# Minibinder design against a Burkholderiaceae DUF695 domain-containing protein

Target sequence: MGILKWLTVTLAFAACTAASAAPEEKAWEVLAAKDSAGNVRRIVRYRSDLPTWVQKASFASLVVISWPSGSPGGMPTKSESEQHYAFEDSLQAAEEWERTAVLAAAVTGEGKVQWHFLARSHDEFMRVLNKTLQGKPRLPITISLEKDPQWSNYRSFAGAR

Starting binder sequence: MAVIEVRIAPAIRLPVEYEDEDELRLKVTLRKYPDGSVVVRVEDADGNILEETVQGVSDAEWR

The two are predicted to dock like this:
Amino acid sequence: MGILKWLTVTLAFAACTAASAAPEEKAWEVLAAKDSAGNVRRIVRYRSDLPTWVQKASFASLVVISWPSGSPGGMPTKSESEQHYAFEDSLQAAEEWERTAVLAAAVTGEGKVQWHFLARSHDEFMRVLNKTLQGKPRLPITISLEKDPQWSNYRSFAGAR
Amino acid sequence: MAVIEVRIAPAIRLPVEYEDEDELRLKVTLRKYPDGSVVVRVEDADGNILEETVQGVSDAEWR
Repeated sequence: MGILKWLTVTLAFAACTAASAAPEEKAWEVLAAKDSAGNVRRIVRYRSDLPTWVQKASFASLVVISWPSGSPGGMPTKSESEQHYAFEDSLQAAEEWERTAVLAAAVTGEGKVQWHFLARSHDEFMRVLNKTLQGKPRLPITISLEKDPQWSNYRSFAGAR
Repeated sequence: MAVIEVRIAPAIRLPVEYEDEDELRLKVTLRKYPDGSVVVRVEDADGNILEETVQGVSDAEWR
């Protein structure tokens, strides 16, 4: 018997005047699947609500970054997960990130983490990535640069609902 | 019973507990207000709200 446990909300003080501006919104879906033995084998999180400025005509590039995990069962340890998230955070904190790319999905399990980005161009994406990595230890990542003008990759996540 | 920490956005972490279901599907909505607070809402596949929390997030972390 499981329970979702969260910090309890909070505070009616927001009733004060939030009506003056619409809040920014992002939406994700999280899918977790078990293997036949009942262990979590795969977690997918995908961005289900893309910003309106992300259009097929201008974000026709696909970048997939893979980071292998050697942990038993193919899922990262807590320590490995912290490194994966630190990388993801540093990339998305870069100047002009939102005009360059959007993280469309991340898949964890089966011996790796894979980040799927919709990007305006491969060159601009790599410029941001290289800037983010400058002066840092080498990471065990591999990078796939593909064209996907039909958004076949992204649609596969959204259609899996 | 397992607790899986799922990262949704920079600095926003979502510990997910789920039981013996073969598959778990959640919808997570993040709503950011000008004061830097983000309301995190978690819904199941049927649209029932399972949890709603508030976190502070900087503009850099929101991007």

All structures and binding changes here were computed, not measured, and each outcome reflects how a prediction model rated that variant's interface.

## Round 1: V16->N and R25->S

These mutations were predicted to diminish binding sharply, and the starting design stayed. The variant could not be placed reliably on the target. In binder strand 3, R25 had rested against target L31 and R161 and hydrogen-bonded to the target's A160 backbone, a reach serine lacks. Binder V16, in strand 2, had no consistent target contact, but a polar replacement may have weakened the binder's own fold.

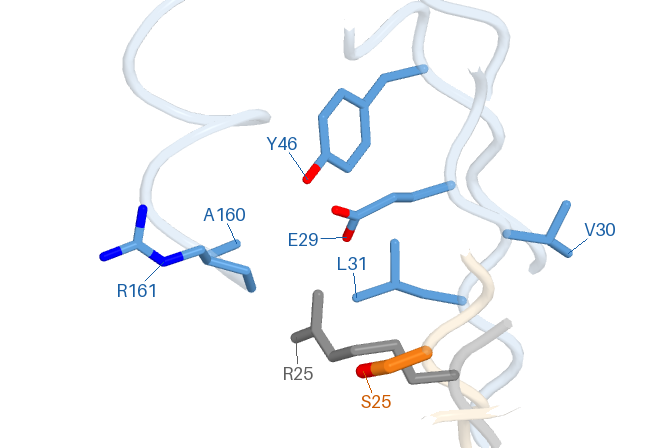
R25->S laid onto the earlier pose near target L31, A160 and R161, with the old side chain gray, the new one orange and target residues blue. Dashes in these pictures mark polar contacts in a single prediction; only those that persist from model to model count as bonds in the text.

## Round 2: I4->R, R7->Y and E23->L

Computed binding went down, so the set was dropped. In binder strand 1, R7 had formed a salt bridge with target D89. Tyrosine offered only a neutral hydrogen bond there, though it still lay against target Y85. Arginine at binder position 4 kept isoleucine's contact with target V40 but lost target I43, while binder L23 only grazed the target. Weaker charge pairing and poorer hydrophobic fit were both plausible causes.

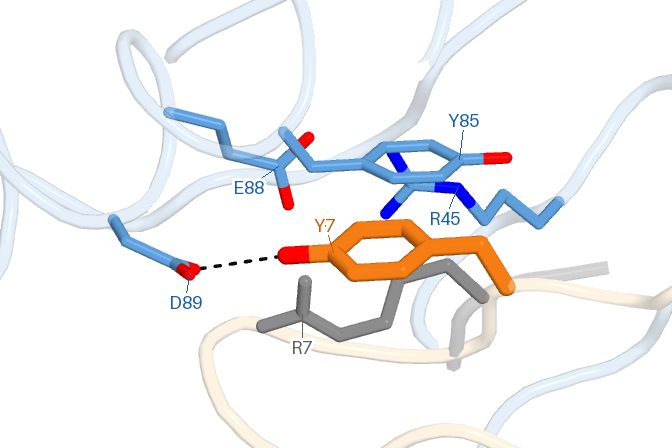
R7->Y beside target R45, Y85, E88 and D89.

## Round 3: K32->R and L50->H

The pair was predicted to stabilize the complex and was carried forward. Binder position 32 kept its backbone pairing with target E24, and H50, in binder strand 5, brushed target K5 and W6. Elsewhere, binder K27 met target E29 and binder R63 gained a backbone hydrogen bond to target K26. The mutated residues' own contacts hardly explained the gain.

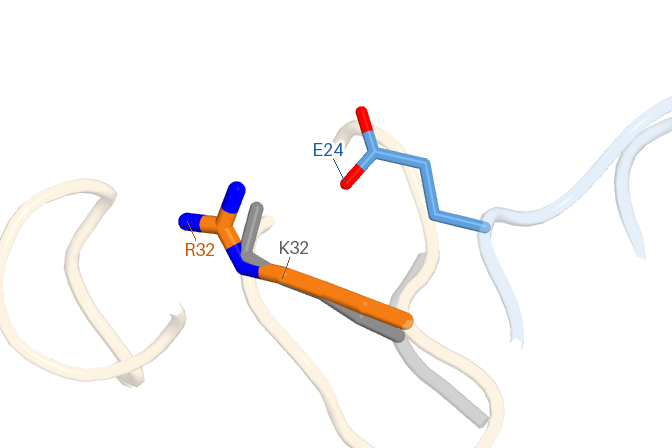
K32->R next to target E24.

## Round 4: L14->E and L24->F

Computed binding fell steeply from the best design so far, and neither mutation was kept. No dependable complex emerged. Binder L24 had paired its backbone with target A32, and a bulky ring might have crowded that junction. Binder L14 had no regular target contact, but a charge in strand 2 could have disturbed the fold.

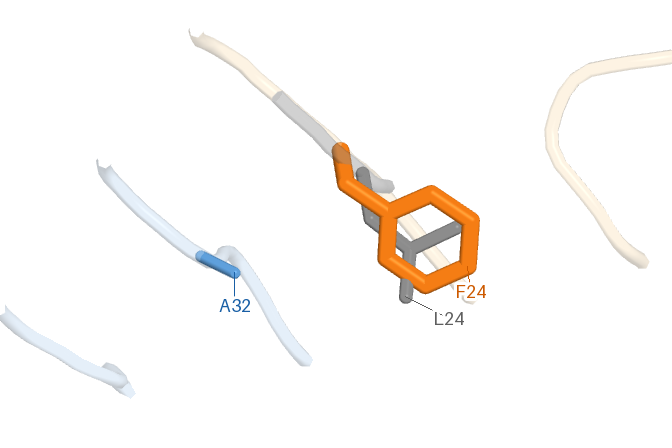
L24->F next to target A32.

## Round 5: V16->D, K27->Q and R63->M

This combination was predicted to destabilize the complex severely and was discarded. Its binding geometry was left uncertain. Binder K27 had lain against target E29, while the binder's terminal R63 had hydrogen-bonded to target K26 and A93 and touched target E95 and E98. Both mutations removed positive charge near acidic residues. As in round 1, binder V16 also became polar, suggesting that it might matter structurally.

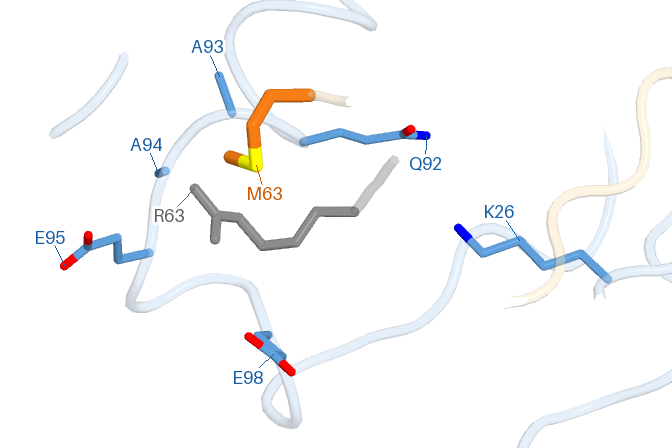
R63->M laid onto the earlier pose near target K26, A93, E95 and E98.

## Round 6: E52->S, W62->K and R63->S

A large drop in computed binding followed, leaving the round 3 design in place. In the binder's tail, W62 had covered target E24, E25 and K26 and hydrogen-bonded to E24 and K26. Lysine lacks tryptophan's broad ring and serine lacks arginine's reach; binder K62 and S63 both disengaged, and the binder moved. Binder S52 gained contact with target V9, but the lost tail anchor probably outweighed it.

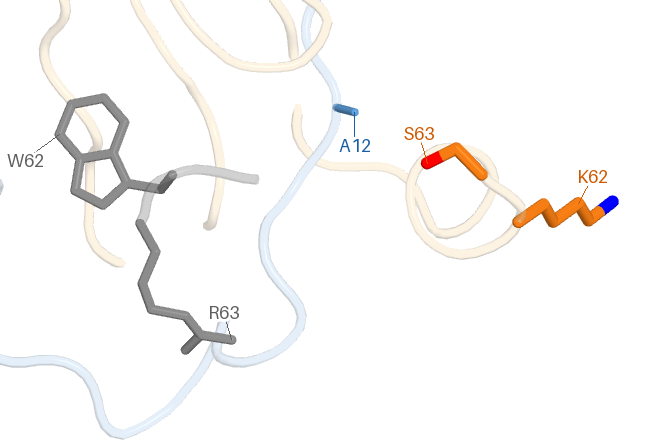
W62->K and R63->S, with the old binder laid onto the new pose and target A12 drawn.

## Round 7: R7->K, L30->M and R31->P

The mutations were predicted to diminish binding and were not retained. Binder K7 preserved the salt bridge to target D89 but lost the backbone hydrogen bond to target R45. In strand 3, binder M30 still paired with the target K26 backbone, without leucine's additional packing. Binder P31 gave up arginine's salt bridge to target E25, and proline, lacking an amide hydrogen, generally suits strands poorly. Any of these losses could have contributed.

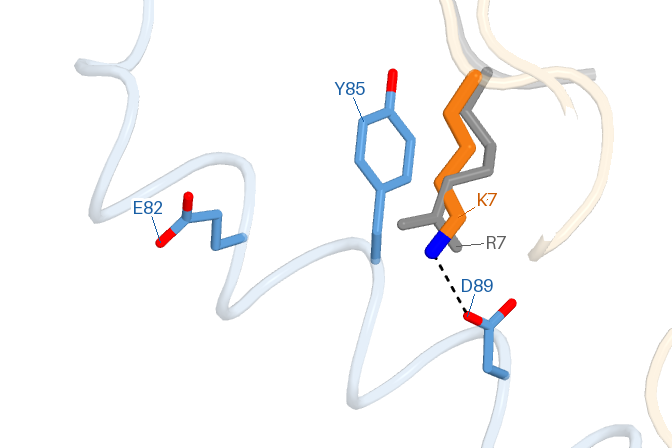
R7->K near target E82, Y85 and D89.

## Round 8: I8->L, Y18->F and V28->I

Computed binding went up, making this the best design so far. In binder strand 2, F18 kept tyrosine's contacts with target A32, K34 and V40, and added target A33 and a backbone hydrogen bond to K34. Binder I28 stayed paired with target W28 and reached target V30, while binder L8 still leaned on W28. A closer fit to this largely nonpolar surface may have helped, though no single mutation could be credited.

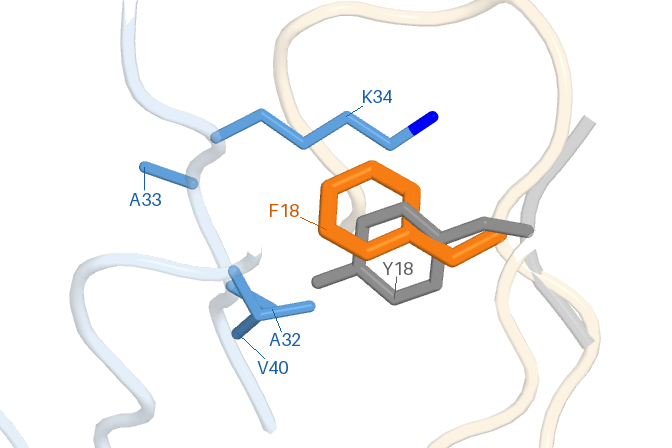
Y18->F among target A32, A33, K34 and V40.

## Round 9: A60->Y and W62->E

This pair was predicted to destabilize the complex greatly and was set aside. Binder A60 had sat against target A93, and binder W62 against target E24 through K26. Both replacements lost their hold, the binder repositioned, and its R63 lost hydrogen bonds to target K26 and A93. Glutamate was probably a poor substitute for a large ring beside two acidic residues, and tyrosine may have been too big for alanine's place.

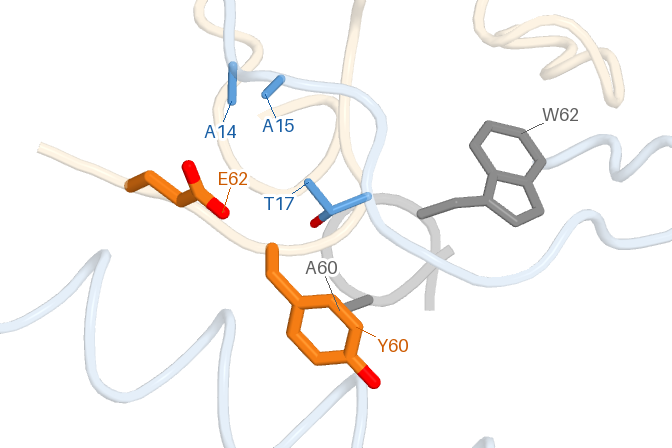
A60->Y and W62->E, with the old binder laid onto the new pose near target A14, A15 and T17.

## Round 10: P15->S, I28->V and Q55->E

The changes were predicted to boost binding, and all were carried forward. Binder S15 lightly touched target T8, and replacing proline freed a backbone amide that may have helped strand 2 pair with the target. Binder position 28 returned to valine and lost target V30, so that contact was evidently dispensable. Binder E55 made no lasting contact. The binder also settled differently, bringing its I4 against target A32.

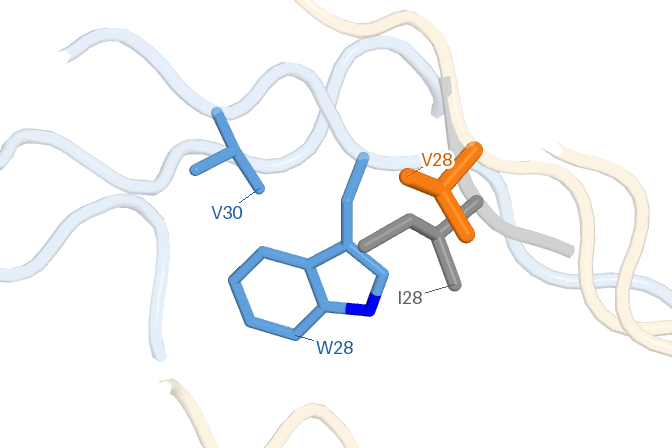
I28->V near target W28 and V30.

## Round 11: A11->Y and D46->A

Computed binding was essentially unchanged, and the round 10 design remained the best design so far. Both positions lay in binder loops. Binder A11 had only skimmed target A12, and neither replacement engaged the target. The binder moved, gaining a salt bridge from its R13 to target E82 and losing the contact between its P10 and target D89, changes that may have offset each other.

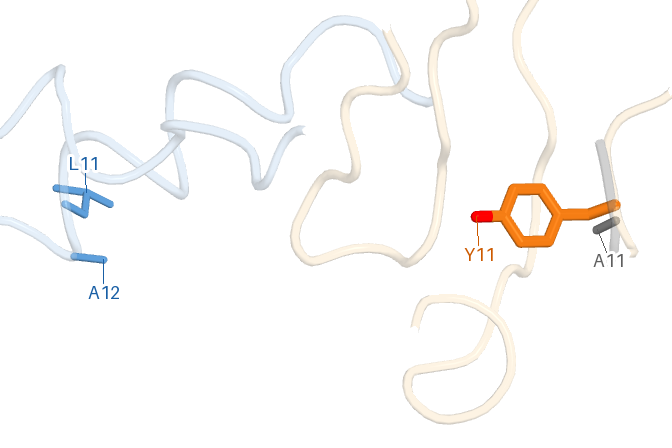
A11->Y near target L11 and A12.

## Round 12: L24->V and W62->L

The pair lowered computed binding and was dropped. Binder V24 kept its backbone pairing with target A32 and added packing there. Binder L62, however, made only glancing contact with target K26, replacing tryptophan's broad coverage and its hydrogen bond to target E24. This suggested that hydrophobicity alone was insufficient at position 62, although a cost from valine could not be excluded.

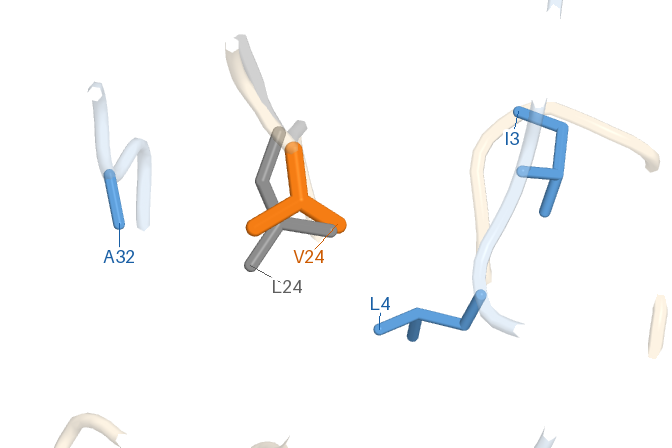
L24->V near target I3, L4 and A32.

## Round 13: A9->G and P10->R

These mutations were predicted to stabilize the complex and entered the best design so far. In the loop after binder strand 1, P10 had touched target D89, whereas R10 lay against A93 on the target's helix. Binder G9 just brushed target W28, and binder L30 gained packing against that ring. A more flexible loop and a longer side chain may together have improved the fit.

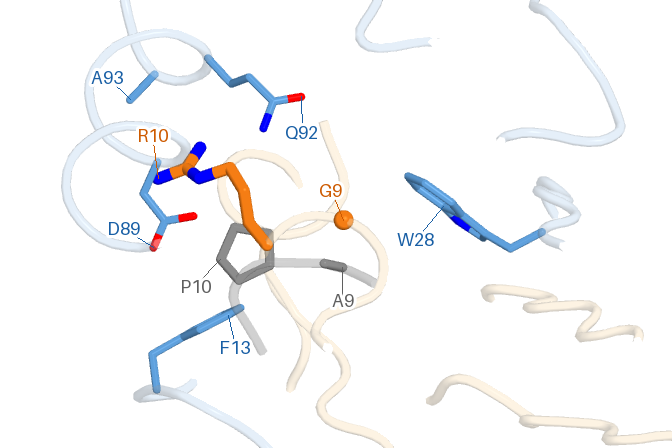
A9->G and P10->R near target W28, D89, Q92 and A93.

## Round 14: E52->V and E61->D

Computed binding held about level, so the round 13 design stayed. Binder position 52, in strand 5, touched target V9 as either glutamate or valine. In the binder's tail, D61 lay against target F13 just as E61 had. These contacts seemed to place few demands on the exact side chain.

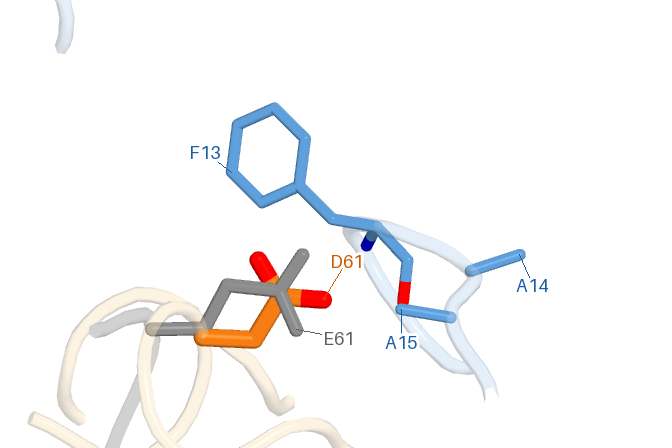
E61->D near target F13, A14 and A15.

## Round 15: R7->V and G36->A

The pair was predicted to diminish binding drastically and was discarded. Binder R7 had bridged to target D89, rested on target Y85 and made backbone hydrogen bonds to target R45 and Y85. Short, uncharged valine kept none of this, and the binder changed position, its V6 leaving target V30. Losing arginine was the likelier cause. Binder position 36 made no steady contact in either form, though replacing glycine could have strained the fold.

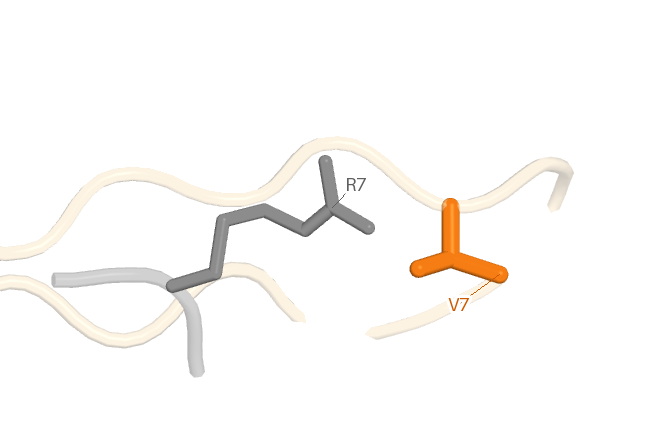
R7->V, with the old binder laid onto the new pose and no target residue close enough to draw.

## Round 16: D20->Y, R31->Q and V57->I

Computed binding went down sharply, and the set was not kept. The model found no trustworthy arrangement for the complex. Binder R31 had touched target P23 and formed a salt bridge with target E25, which neutral glutamine could not reproduce. Binder loop residues D20 and V57 had only grazed target K34 and L11, respectively. The lost charge was a reasonable suspect, but could not be separated from the loop changes.

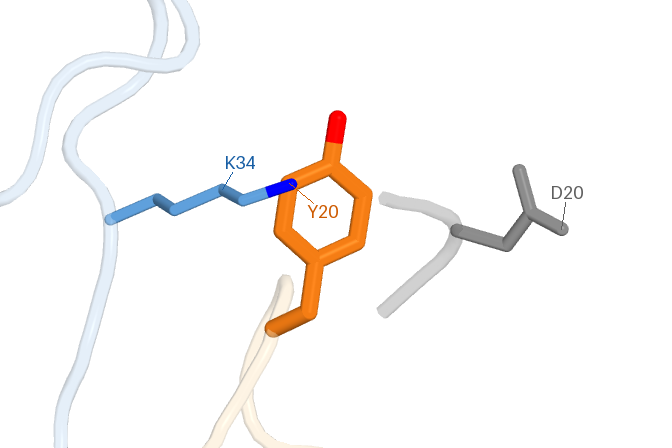
D20->Y laid onto the earlier pose near target K34.

## Round 17: R10->N, E21->Q and L26->V

This set was predicted to destabilize the complex and was left behind. The shorter binder N10 lost target A93 and only skimmed target D89 and Q92. Binder Q21 preserved the backbone hydrogen bond to target K34, and binder V26 added packing to its backbone pairing with target V30. Reduced reach at position 10 was the clearest loss, consistent with round 13.

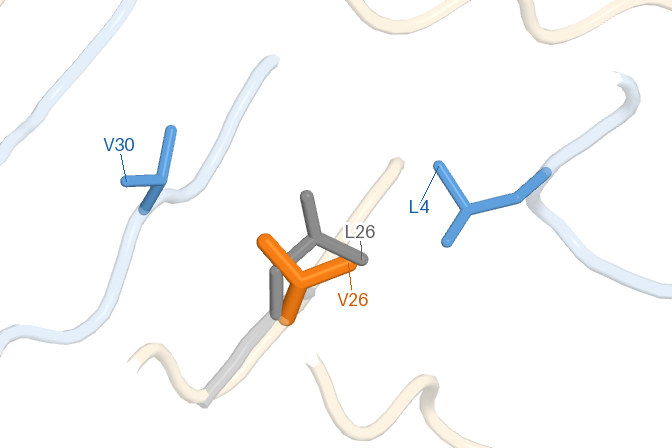
L26->V near target L4 and V30.

## Round 18: L26->F, Y33->R and R63->M

Computed binding declined, and the best design so far was unchanged. Binder F26 gained packing against target V30, but binder R33 lost tyrosine's contact with target P23, a natural partner for an aromatic ring. Binder M63 kept its backbone bond to target K26 and touched target S20, A22 and E98, while losing the hydrogen bond to target A93. Binder W62 also lost its bond to target E24. The new contacts apparently did not compensate.

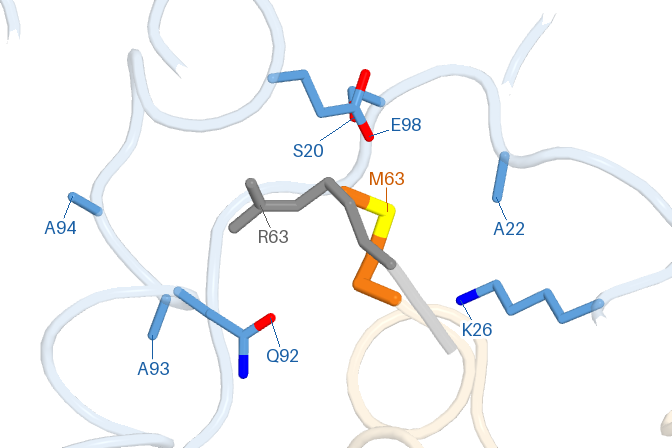
R63->M among target S20, A22, K26, A93 and E98.

## Round 19: L24->K, L26->I and E52->V

The mutations were predicted to diminish binding and were not adopted. Binder K24 and I26 kept their backbone pairing with target A32 and V30, and I26 added packing against V30. Farther away, binder R63 lost its hydrogen bonds to target K26 and A93. Since E52->V had been tolerated in round 14, the strand 3 mutations were the likelier cause, though their own contacts did not show why.

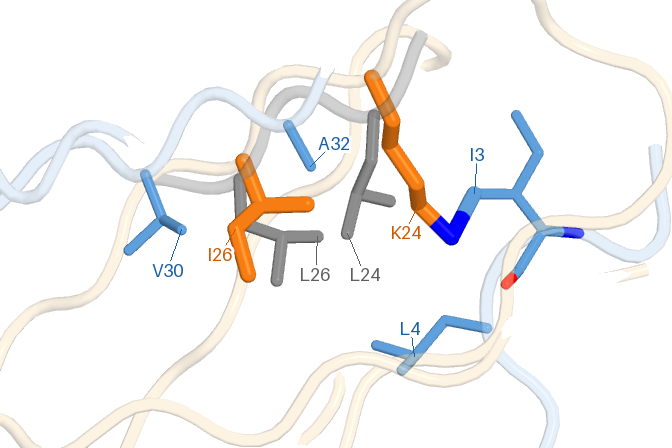
L24->K and L26->I near target I3, L4, V30 and A32.

## The resulting design

The best design overall came from round 13. It carried I8->L, A9->G, P10->R, P15->S, Y18->F, K32->R, L50->H and Q55->E. Its modelled interface was confident, and its computed binding was far above that of the start.

Final binder sequence: MAVIEVRLGRAIRLSVEFEDEDELRLKVTLRRYPDGSVVVRVEDADGNIHEETVEGVSDAEWR

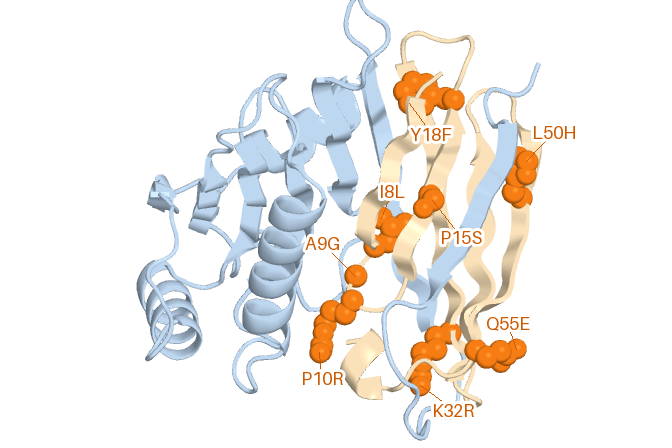
The whole final complex, with the target pale blue, the binder pale orange and side chains that differ from the start as orange spheres.

## What the target wants from a binder

The predictions favored a binder built around strand pairing. Binder positions 22, 24, 26, 28, 30 and 32 paired with target K34, A32, V30, W28, K26 and E24. Binder R13 and S15 also paired with target T10 and T8, so both stretches seemed best kept free of proline.

The favored side chains included arginine at binder position 7 for target Y85 and D89, at 31 for target E25, and at 10, 25 and 63 for their reach. Nonpolar binder I4, V6, L8 and F18 covered target W28, V30, A32, V40 and I43. Among the aromatics, binder Y33 met target P23, and binder W62 held the tail against target E24 through K26. Binder positions 11, 46, 52 and 61 appeared more tolerant.

The predictions argued against replacing binder R7, R31, W62 or R63, or making binder L14 or V16 polar. They also favored leucine at binder positions 24 and 26, where replacements never came with better computed binding, even when they added contacts. Because mutations always came in groups, each of these preferences remained an inference.